Mutating a nanobody against a bacterial glycosyltransferase, round by round

The target is a glycosyltransferase from Bacillaceae, and the chain shown may be only one domain of it.

Target sequence: MPKIDEGLAQHDDLISILIPLRNEERNVPGLVQSLKELHDQNIEVLFLDDHSSDQTYNLLTELTKDRKNFHVRKGKPLPANWVGKVHACHQLSALAKGDYLFL

Starting nanobody, numbered sequentially along the chain: QVQLVESGGGLVQAGGSLRLSCAASGNIRSTDDVGWYRQTPGSQRELVATIGGDLDSGAGNTNYVDSVKGRFTISGDNAKNTVYLQMSSLKPEDTAVYYCNLLRKLGSSRIFRIYWGQGTQVTVSS

Here is the predicted structure of the unmutated complex.
């Protein structure tokens, strides 16, 4: 589980986990299983499929449909260096409902 | 805790102007980021514009989506802990509830605290 700095998040706070993916069909089953095993009880998971050409989107949809707190969306292409860009973080935050974002 | 209060919405004719304000209850830190978003019923919130928390640093810290470039200007007043959205040349498709948010980076690089305002309605009549 990620640590939230300085106790600003408590166990009851909603944490939004944002996971952009592209062409990861071989990794999706393990990833989804690991996220289902999280014991931190107040999470939502937002998978953002960045125009995958393989089975990534189909696998995400199939493997997450039993969890109401897991969501799969088709995303716009992310900017090439979005990891360090606040604008990309703002675009992703529009999808989250939690008080904390984990990217 | 930071509270954000939007104001300045209303009814305006197409081609008109409005200025929205987002007042923060505490200091906006230089490492924070503030964004304006809008939402119509049945749709997701969409980003409109962002400004870095160092409100004195000028236009280099601002970003806009293509649909509002040249018509909307985001700015801030550090002394008032307030961010503005000046909207000009308004079109009926700009009709939405406008929200501001503040992203506050926590400690390391991957966790953000997010604060949302409650929104202000903008209605542009044709």
């Amino acid at each position: 589980m990620p640590k939230i700095d300085e106790g600003l998040a408590q166990h009851d706070d909603l944490i939004s986990i944002l996971i952009p993916l592209r062409n990861e069909e071989r990794n999706v089953p393990g990833l989804v299983q690991s996220l289902k095993e999280l014991h931190d009880q107040n999470i939502e998971v937002l998978f953002l499929d960045d125009h995958s050409s393989d089975q990534t989107y189909n696998l995400l949809t199939e493997l997450t449909k039993d969890r109401k707190n897991f969501h799969v969306r088709k995303g716009k292409p992310l900017p090439a260096n979005w990891v360090g860009k606040v604008h990309a973080c703002h675009q992703l935050s529009a999808l989250a409902k939690g008080d904390y974002l984990f990217l | 805790q930071v509270q954000l209060v939007e104001s300045g919405g209303g009814l305006v004719q197409a081609g008109g102007s409005l200025r929205l304000s987002c007042a923060a209850s505490g200091n906006i830190r230089s490492t924070d980021d503030v964004g304006w978003y809008r939402q119509t019923p049945g749709s997701q919130r969409e980003l409109v514009a962002t400004i870095g928390g160092d409100l004195d640093s000028g236009a280099g810290n601002t970003n806009y989506v293509d649909s509002v470039k040249g018509r909307f200007t985001i700015s801030g007043d550090n002394a008032k802990n307030t961010v503005y959205l000046q909207m000009s040349s308004l079109k009926p498709e700009d009709t939405a509830v406008y929200y501001c948010n503040l992203l506050r980076k926590l400690g390391s690089s991957r966790i953000f605290r997010i604060y949302w305002g409650q929104g202000t309605q903008v209605t542009v009549s044709s």

No structure or outcome here is measured: a structure prediction model builds each complex, and each effect on binding is a computed judgment of how well that model rates the interface.

Round 1 tries Asp33→Glu in CDR1. Predicted target engagement is comparable to that of the working design, which stays as it is. Asp33 packs on the target's Val86 and His90. Glu33 gives up Val86 but keeps His90 and adds a hydrogen bond to it. The two side chains carry the same negative charge and differ little in length, which probably explains the small effect.

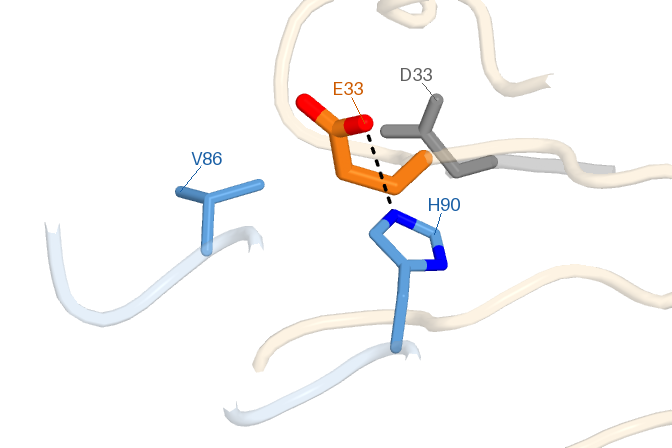
Close-up of Asp33→Glu, with the old side chain in gray, the new one in orange and the target's Val86 and His90 in blue. The close-ups each come from a single predicted structure, whose polar contacts are dashed; only those that persist from model to model count as bonds in the text.

Round 2 tries Phe112→Arg in CDR3. This is probably a better binder, by the model's estimate, and the mutation is carried forward. Phe112 packs on the target's Cys89 and Leu103, and its backbone pairs with the backbone of target Leu101. Arg112 keeps the pairing and the Leu103 contact but loses Cys89. Elsewhere, the binder's Glu46 forms a salt bridge with target Lys76. The contacts at position 112 don't show why arginine does better.

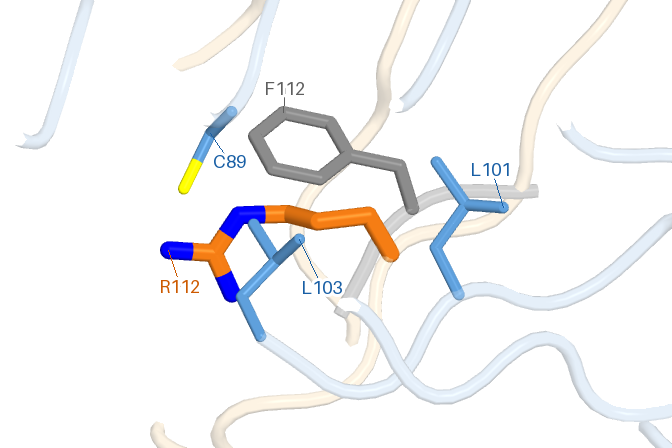
Close-up of Phe112→Arg, with the target's Cys89, Leu101 and Leu103.

Round 3 combines Thr50→Ile in CDR2 + Ile111→Met in CDR3. Here is what the pair does to this binder: it raises predicted affinity by a large margin, and both mutations join the working design. Thr50 packs on target His90, while Ile50 reaches Trp82 as well. Met111 keeps the contacts Ile111 has with target Tyr100 and Phe102. Around them, the binder's Asp33 gains a hydrogen bond to His90, Asp66 packs on Pro79, and Lys69 bonds to the backbone of Ala80, while Tyr37 loses its bond to Ser93. A greasier residue at 50 likely suits the aromatic Trp82, but this round can't divide the credit between the two mutations.

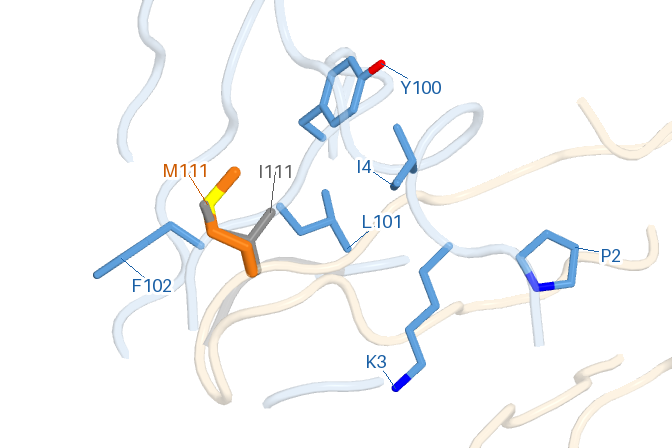
Close-up of Ile111→Met, with nearby target residues including Tyr100 and Phe102.

Round 4 tries Leu103→Ile in CDR3. The model expects binding to fall, so the working design is unchanged. Both side chains pack on target Leu101, and the binder's Arg112 even gains a contact there. Leucine and isoleucine are equally greasy and the same size, so the contacts don't explain the loss. The different branching may matter.

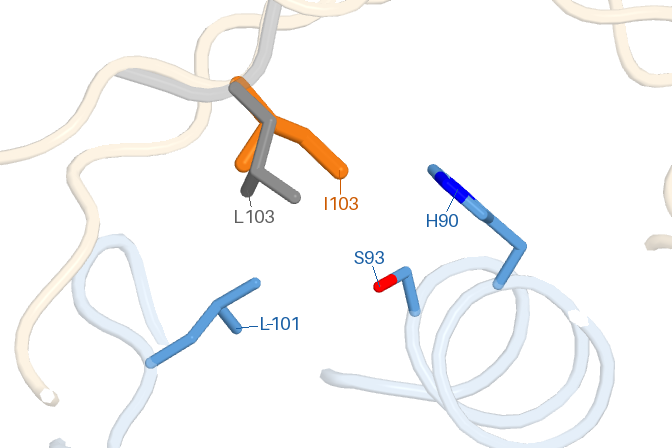
Close-up of Leu103→Ile, with the target's His90, Ser93 and Leu101.

Round 5 tries Met111→Asn in CDR3. With this mutation, the binder is predicted to hold the target much more weakly, and the mutation is dropped. Met111 packs on target Tyr100 and Phe102, whereas Asn111 keeps only Phe102. The neighboring Arg110 loses its packing on Phe102 and its backbone pairing with target Leu103, and now sits near the like-charged Lys85. Leu47 also leaves His90. New contacts from Asn63 to Trp82 and from Arg112 to Leu101 don't make up for this. A short, polar side chain is probably a poor partner for two aromatic rings.

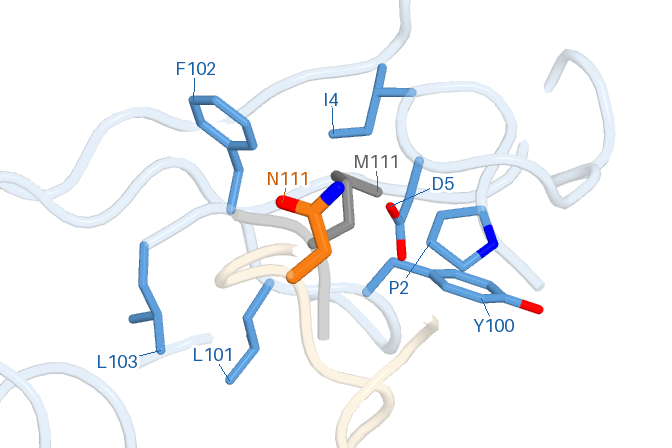
Close-up of Met111→Asn, with nearby target residues including Tyr100 and Phe102.

Round 6 tries Arg110→Val in CDR3. Predicted target engagement is greatly reduced, and arginine stays. Arg110 packs on target Phe102, pairs backbone to backbone with Leu103, and also sends a side-chain hydrogen bond to the Leu103 backbone. Val110 keeps the first two and loses the third, since its side chain can't hydrogen-bond. That is a likely part of the cost. The binder's Asp33 and Leu47 also lose contacts with His90, while Lys69 gains a bond to Asn81.

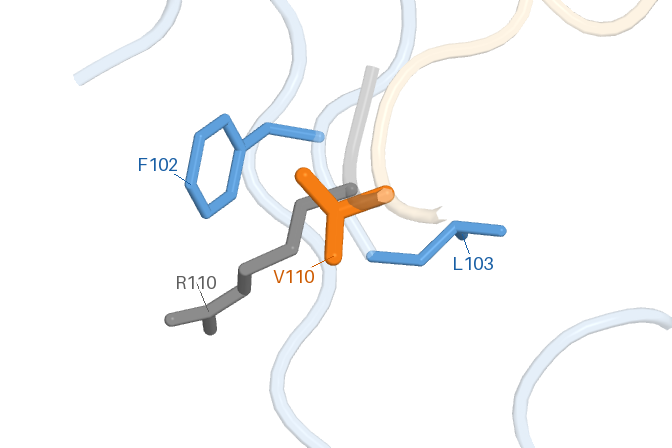
Close-up of Arg110→Val, with the target's Phe102 and Leu103.

Round 7 tries Leu103→Asn in CDR3. This is probably a much worse binder, according to the model, and it is not kept. Leu103 packs on target Leu101, but Asn103 makes only faint contact with Leu101 and Ser93. The binder also loses Asp33's hydrogen bond to His90, Leu47's packing on His90 and Ile50's packing on Trp82. A polar side chain facing a greasy leucine is the likely problem.

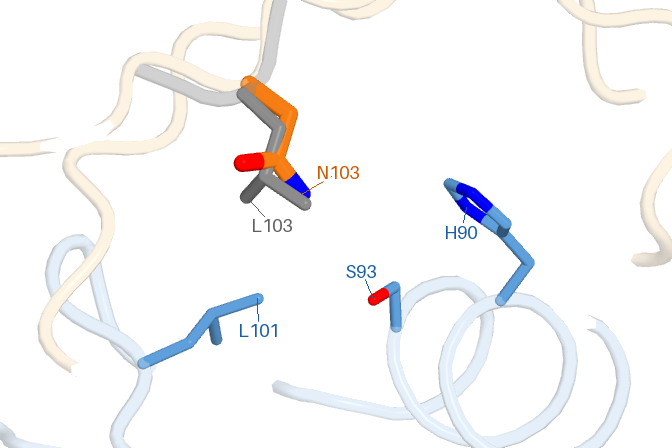
Close-up of Leu103→Asn, with the target's His90, Ser93 and Leu101.

Round 8 tries Leu106→Thr in CDR3. The mutation lowers predicted affinity, and the working design stands. Both residues pack on target Tyr100. Threonine is smaller and more polar, so it probably offers the ring less greasy surface.

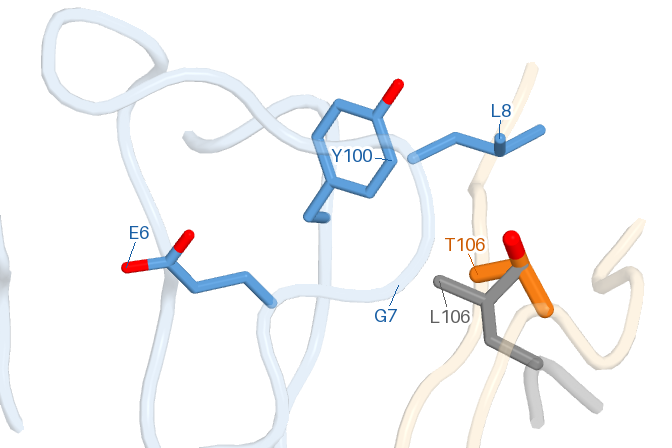
Close-up of Leu106→Thr, with nearby target residues including Leu8 and Tyr100.

Round 9 combines Arg29→Ser in CDR1 + Tyr115→Phe in CDR3. The model expects binding to hold, and neither mutation is carried forward. None of these side chains, old or new, has a steady contact with the target, which fits the flat result. Because the two were tried together, small opposing effects could still be hidden.

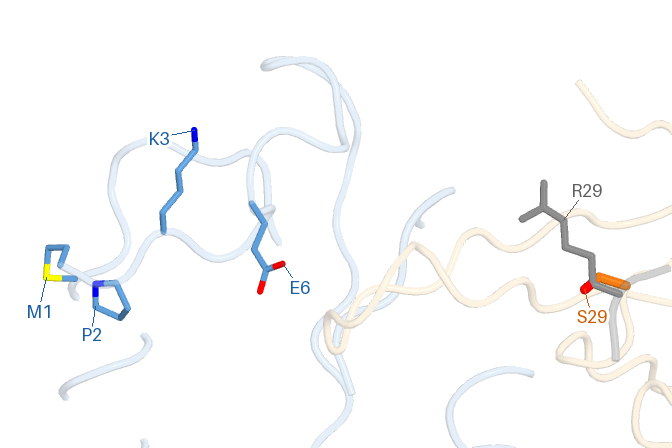
Close-up of Arg29→Ser, with the target's Met1, Pro2, Lys3 and Glu6.

Round 10 tries Arg112→Phe in CDR3, putting back the starting residue. The binder is now predicted to bind more weakly, and Arg112 remains. Phe112 keeps both the backbone pairing with target Leu101 and the packing on Leu103. The one listed loss is distant: Lys69's hydrogen bond to the backbone of target Ala80. The contacts at 112 again leave the preference for arginine over phenylalanine unexplained.

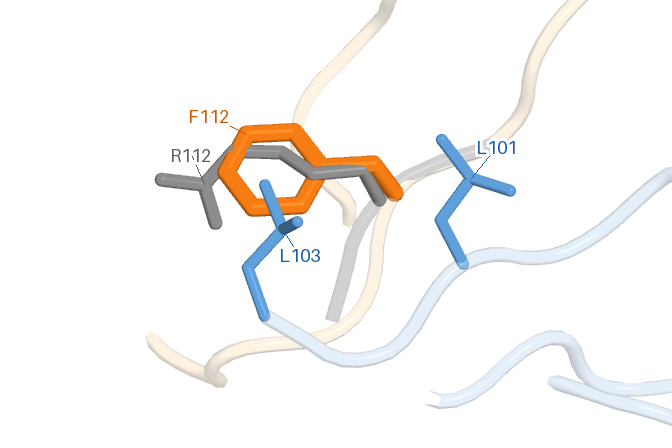
Close-up of Arg112→Phe, with the target's Leu101 and Leu103.

Round 11 combines Arg110→Pro + Tyr115→Ala, both in CDR3. Predicted engagement drops sharply, and both mutations are discarded. The model can't place this variant reliably on the target, so there are no new contacts to compare. Arg110 has packing, backbone pairing and a side-chain hydrogen bond to lose, while Tyr115 has no steady contact. Proline's rigid backbone is a plausible culprit, though the pair doesn't isolate it.

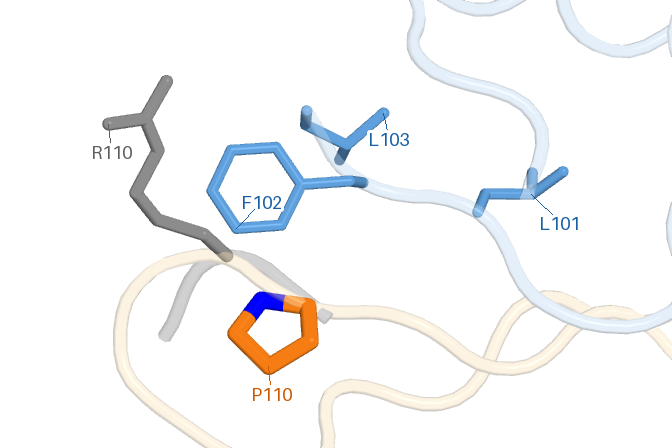
Close-up of Arg110→Pro, with the variant laid onto the earlier design's pose and the target's Leu101, Phe102 and Leu103 shown.

Round 12 tries Arg112→Leu in CDR3. The model reads this as probably a neutral change, so Arg112 stays. Leu112 keeps the backbone pairing with target Leu101 and the packing on target Leu103, and its side chain also packs on Leu101. In exchange, the binder's own Leu103 loses its contact with Leu101. One greasy contact seems to replace another, and a positive charge at 112 doesn't look essential.

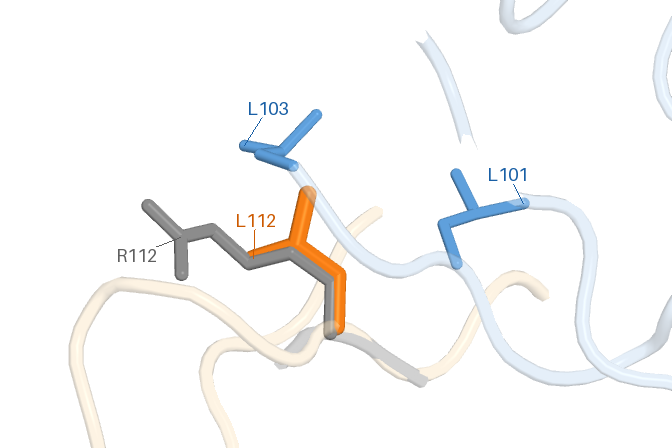
Close-up of Arg112→Leu, with the target's Leu101 and Leu103.

Round 13 combines Arg112→Val + Arg113→Ile, both in CDR3. Together they lower predicted affinity by a wide margin, and neither is kept. Once more the model finds no dependable placement. Before the change, Arg112 pairs with target Leu101 and packs on Leu103, while Arg113 packs on Asp99 and Tyr100. Losing a positive charge beside the acidic Asp99 may hurt, but the round can't say which mutation does the damage.

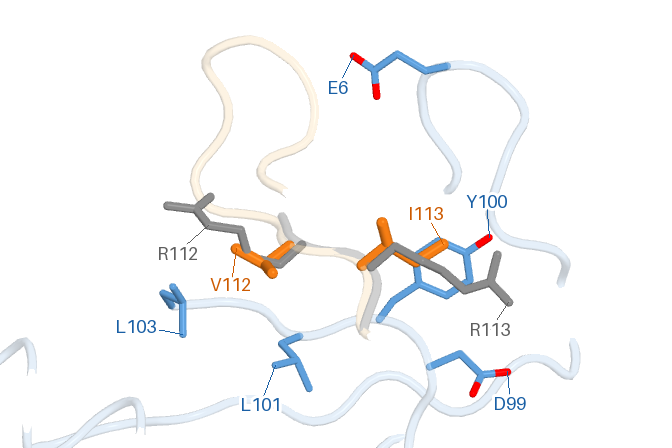
Close-up of Arg112→Val + Arg113→Ile, with nearby target residues including Asp99, Tyr100 and Leu101.

Round 14 tries Arg113→Thr in CDR3. The model expects binding to fall steeply, so Arg113 stays. Thr113 still packs on target Tyr100 but loses Asp99. Further away, Leu47 leaves His90, Asp66 leaves Pro79, and the backbone of Tyr64 loses its hydrogen bond to Trp82. Tyr37 and Asn63 gain hydrogen bonds to Ser93 and Trp82. Threonine is short and uncharged, so it probably can't replace arginine's reach or its charge near Asp99.

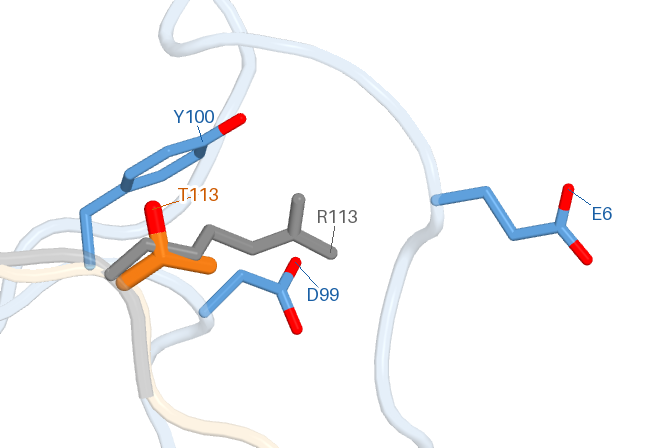
Close-up of Arg113→Thr, with the target's Glu6, Asp99 and Tyr100.

Round 15 tries Tyr115→Leu in CDR3. With this mutation, the binder is predicted to bind the target more strongly, and Leu115 enters the working design. Neither residue has a steady contact with the target. Elsewhere, Asp56 gains packing on Val86, while Asp33's hydrogen bond to His90, the Tyr64 backbone bond to Trp82 and Arg113's packing on Asp99 all disappear. The contacts don't explain the gain. An indirect effect on the loop is possible, but unproven.

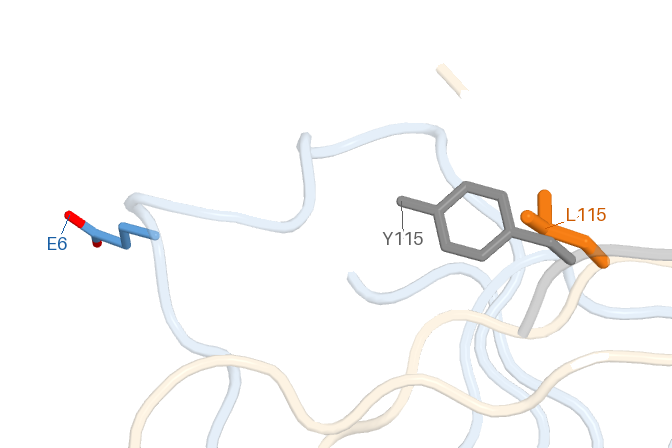
Close-up of Tyr115→Leu, with the target's Glu6.

Round 16 combines Ile50→Thr in CDR2 + Met111→Ile in CDR3, returning both positions to their starting residues. Predicted engagement is much reduced, and the working design keeps Ile50 and Met111. Thr50 loses target Trp82 and keeps His90. Ile111 loses Ile15 and keeps Tyr100 and Phe102. Arg45's hydrogen bond to the Ala94 backbone and Asp56's packing on Val86 also go. Less greasy contact at both sites probably contributes, in unknown shares.

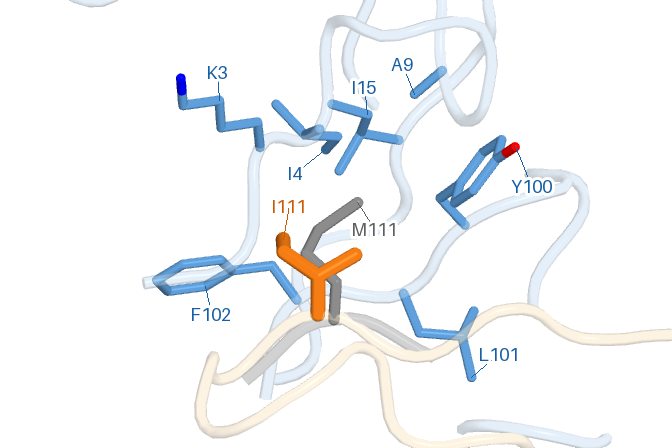
Close-up of Met111→Ile, with nearby target residues including Ile15, Tyr100 and Phe102.

Round 17 tries Asp33→Leu in CDR1. This is probably a much worse binder, by the model's reckoning, and Asp33 stays. Asp33 packs on target His90, and Leu33 scarcely meets it. Tyr37 gains hydrogen bonds to His90 and Ser93, and Leu103 gains packing on Ser93, but Arg45, Asp56 and Asp66 lose their contacts with Ala94, Val86 and Pro79. Leucine has neither the charge nor the hydrogen-bonding ability that probably suits a histidine.

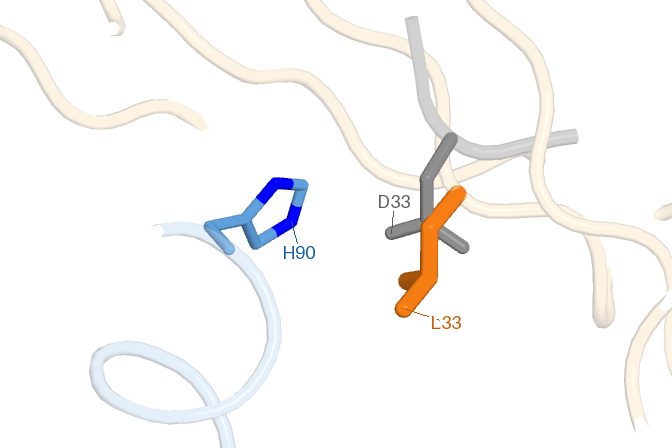
Close-up of Asp33→Leu, with the target's His90.

Round 18 tries Ile50→Thr in CDR2, this time alone. It lowers predicted affinity, and Ile50 stays. Thr50 still packs on target Trp82 and His90. Glu46 gains a salt bridge with Lys76, while Asp56 loses Val86. Threonine's smaller, more polar side chain probably covers the two rings less well.

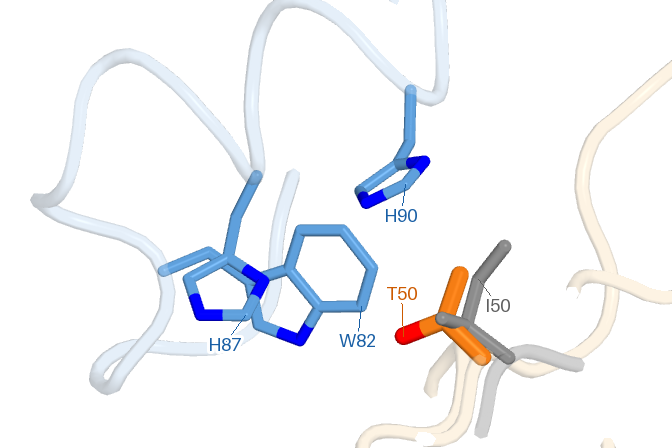
Close-up of Ile50→Thr, with the target's Trp82, His87 and His90.

Round 19 tries Leu55→Val in CDR2. The model expects binding to fall, and Leu55 is kept. Leu55 packs on target Cys89, His90 and Leu103, and Val55 holds none of them steadily. Asp56 also loses Val86. Gains at Asp33, Glu46 and the Tyr64 backbone don't compensate. Valine is shorter, so it probably can't fill the same space.

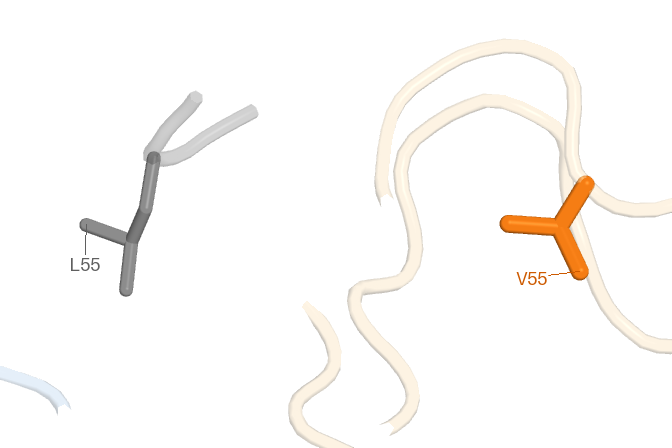
Close-up of Leu55→Val, with the old binder laid onto the new pose and no target residue close enough to be drawn.

The best design overall is therefore the one reached in round 15. It differs from the start by Thr50→Ile + Ile111→Met + Phe112→Arg + Tyr115→Leu, and is predicted to bind far better than the starting nanobody.

Final design: QVQLVESGGGLVQAGGSLRLSCAASGNIRSTDDVGWYRQTPGSQRELVAIIGGDLDSGAGNTNYVDSVKGRFTISGDNAKNTVYLQMSSLKPEDTAVYYCNLLRKLGSSRMRRILWGQGTQVTVSS

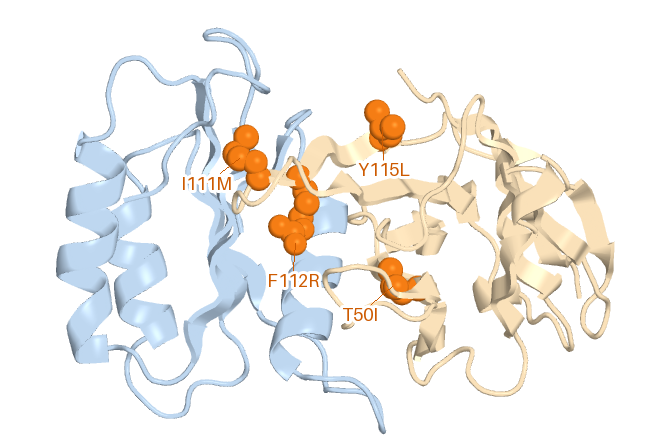
The whole final complex, with the target in pale blue, the binder in pale orange and the side chains that differ from the start as orange spheres.

What does this target want from a binder? The predictions favor a CDR3 that runs along the target's strand from Asp99 to Leu103, pairing backbone to backbone, with CDR1 and CDR2 covering the helix around His90.

On the CDR3 side, they favor leucine at 103 and 106, where isoleucine (tried only at 103) and polar replacements do worse. Position 111 wants a long, greasy side chain against Tyr100 and Phe102. Asparagine there is strongly disfavored, and methionine looks better than isoleucine, although isoleucine was only ever compared alongside a change at 50. Arginine is favored at 110, for its bond to the Leu103 backbone, and at 113, near Asp99 and Tyr100. Position 112 is more forgiving: arginine beats phenylalanine, but leucine does about as well. Leucine is favored over tyrosine at 115, for reasons the contacts don't reveal.

On the helix side, the predictions favor an acidic residue at 33 facing His90, isoleucine rather than threonine at 50 against Trp82 and His90, and leucine rather than valine at 55.

The things to avoid are polar side chains facing the greasy and aromatic patches, a greasy residue at 33, and the loss of arginine at 110 or 113. Proline at 110 also looks risky, though it was tried only together with a second mutation.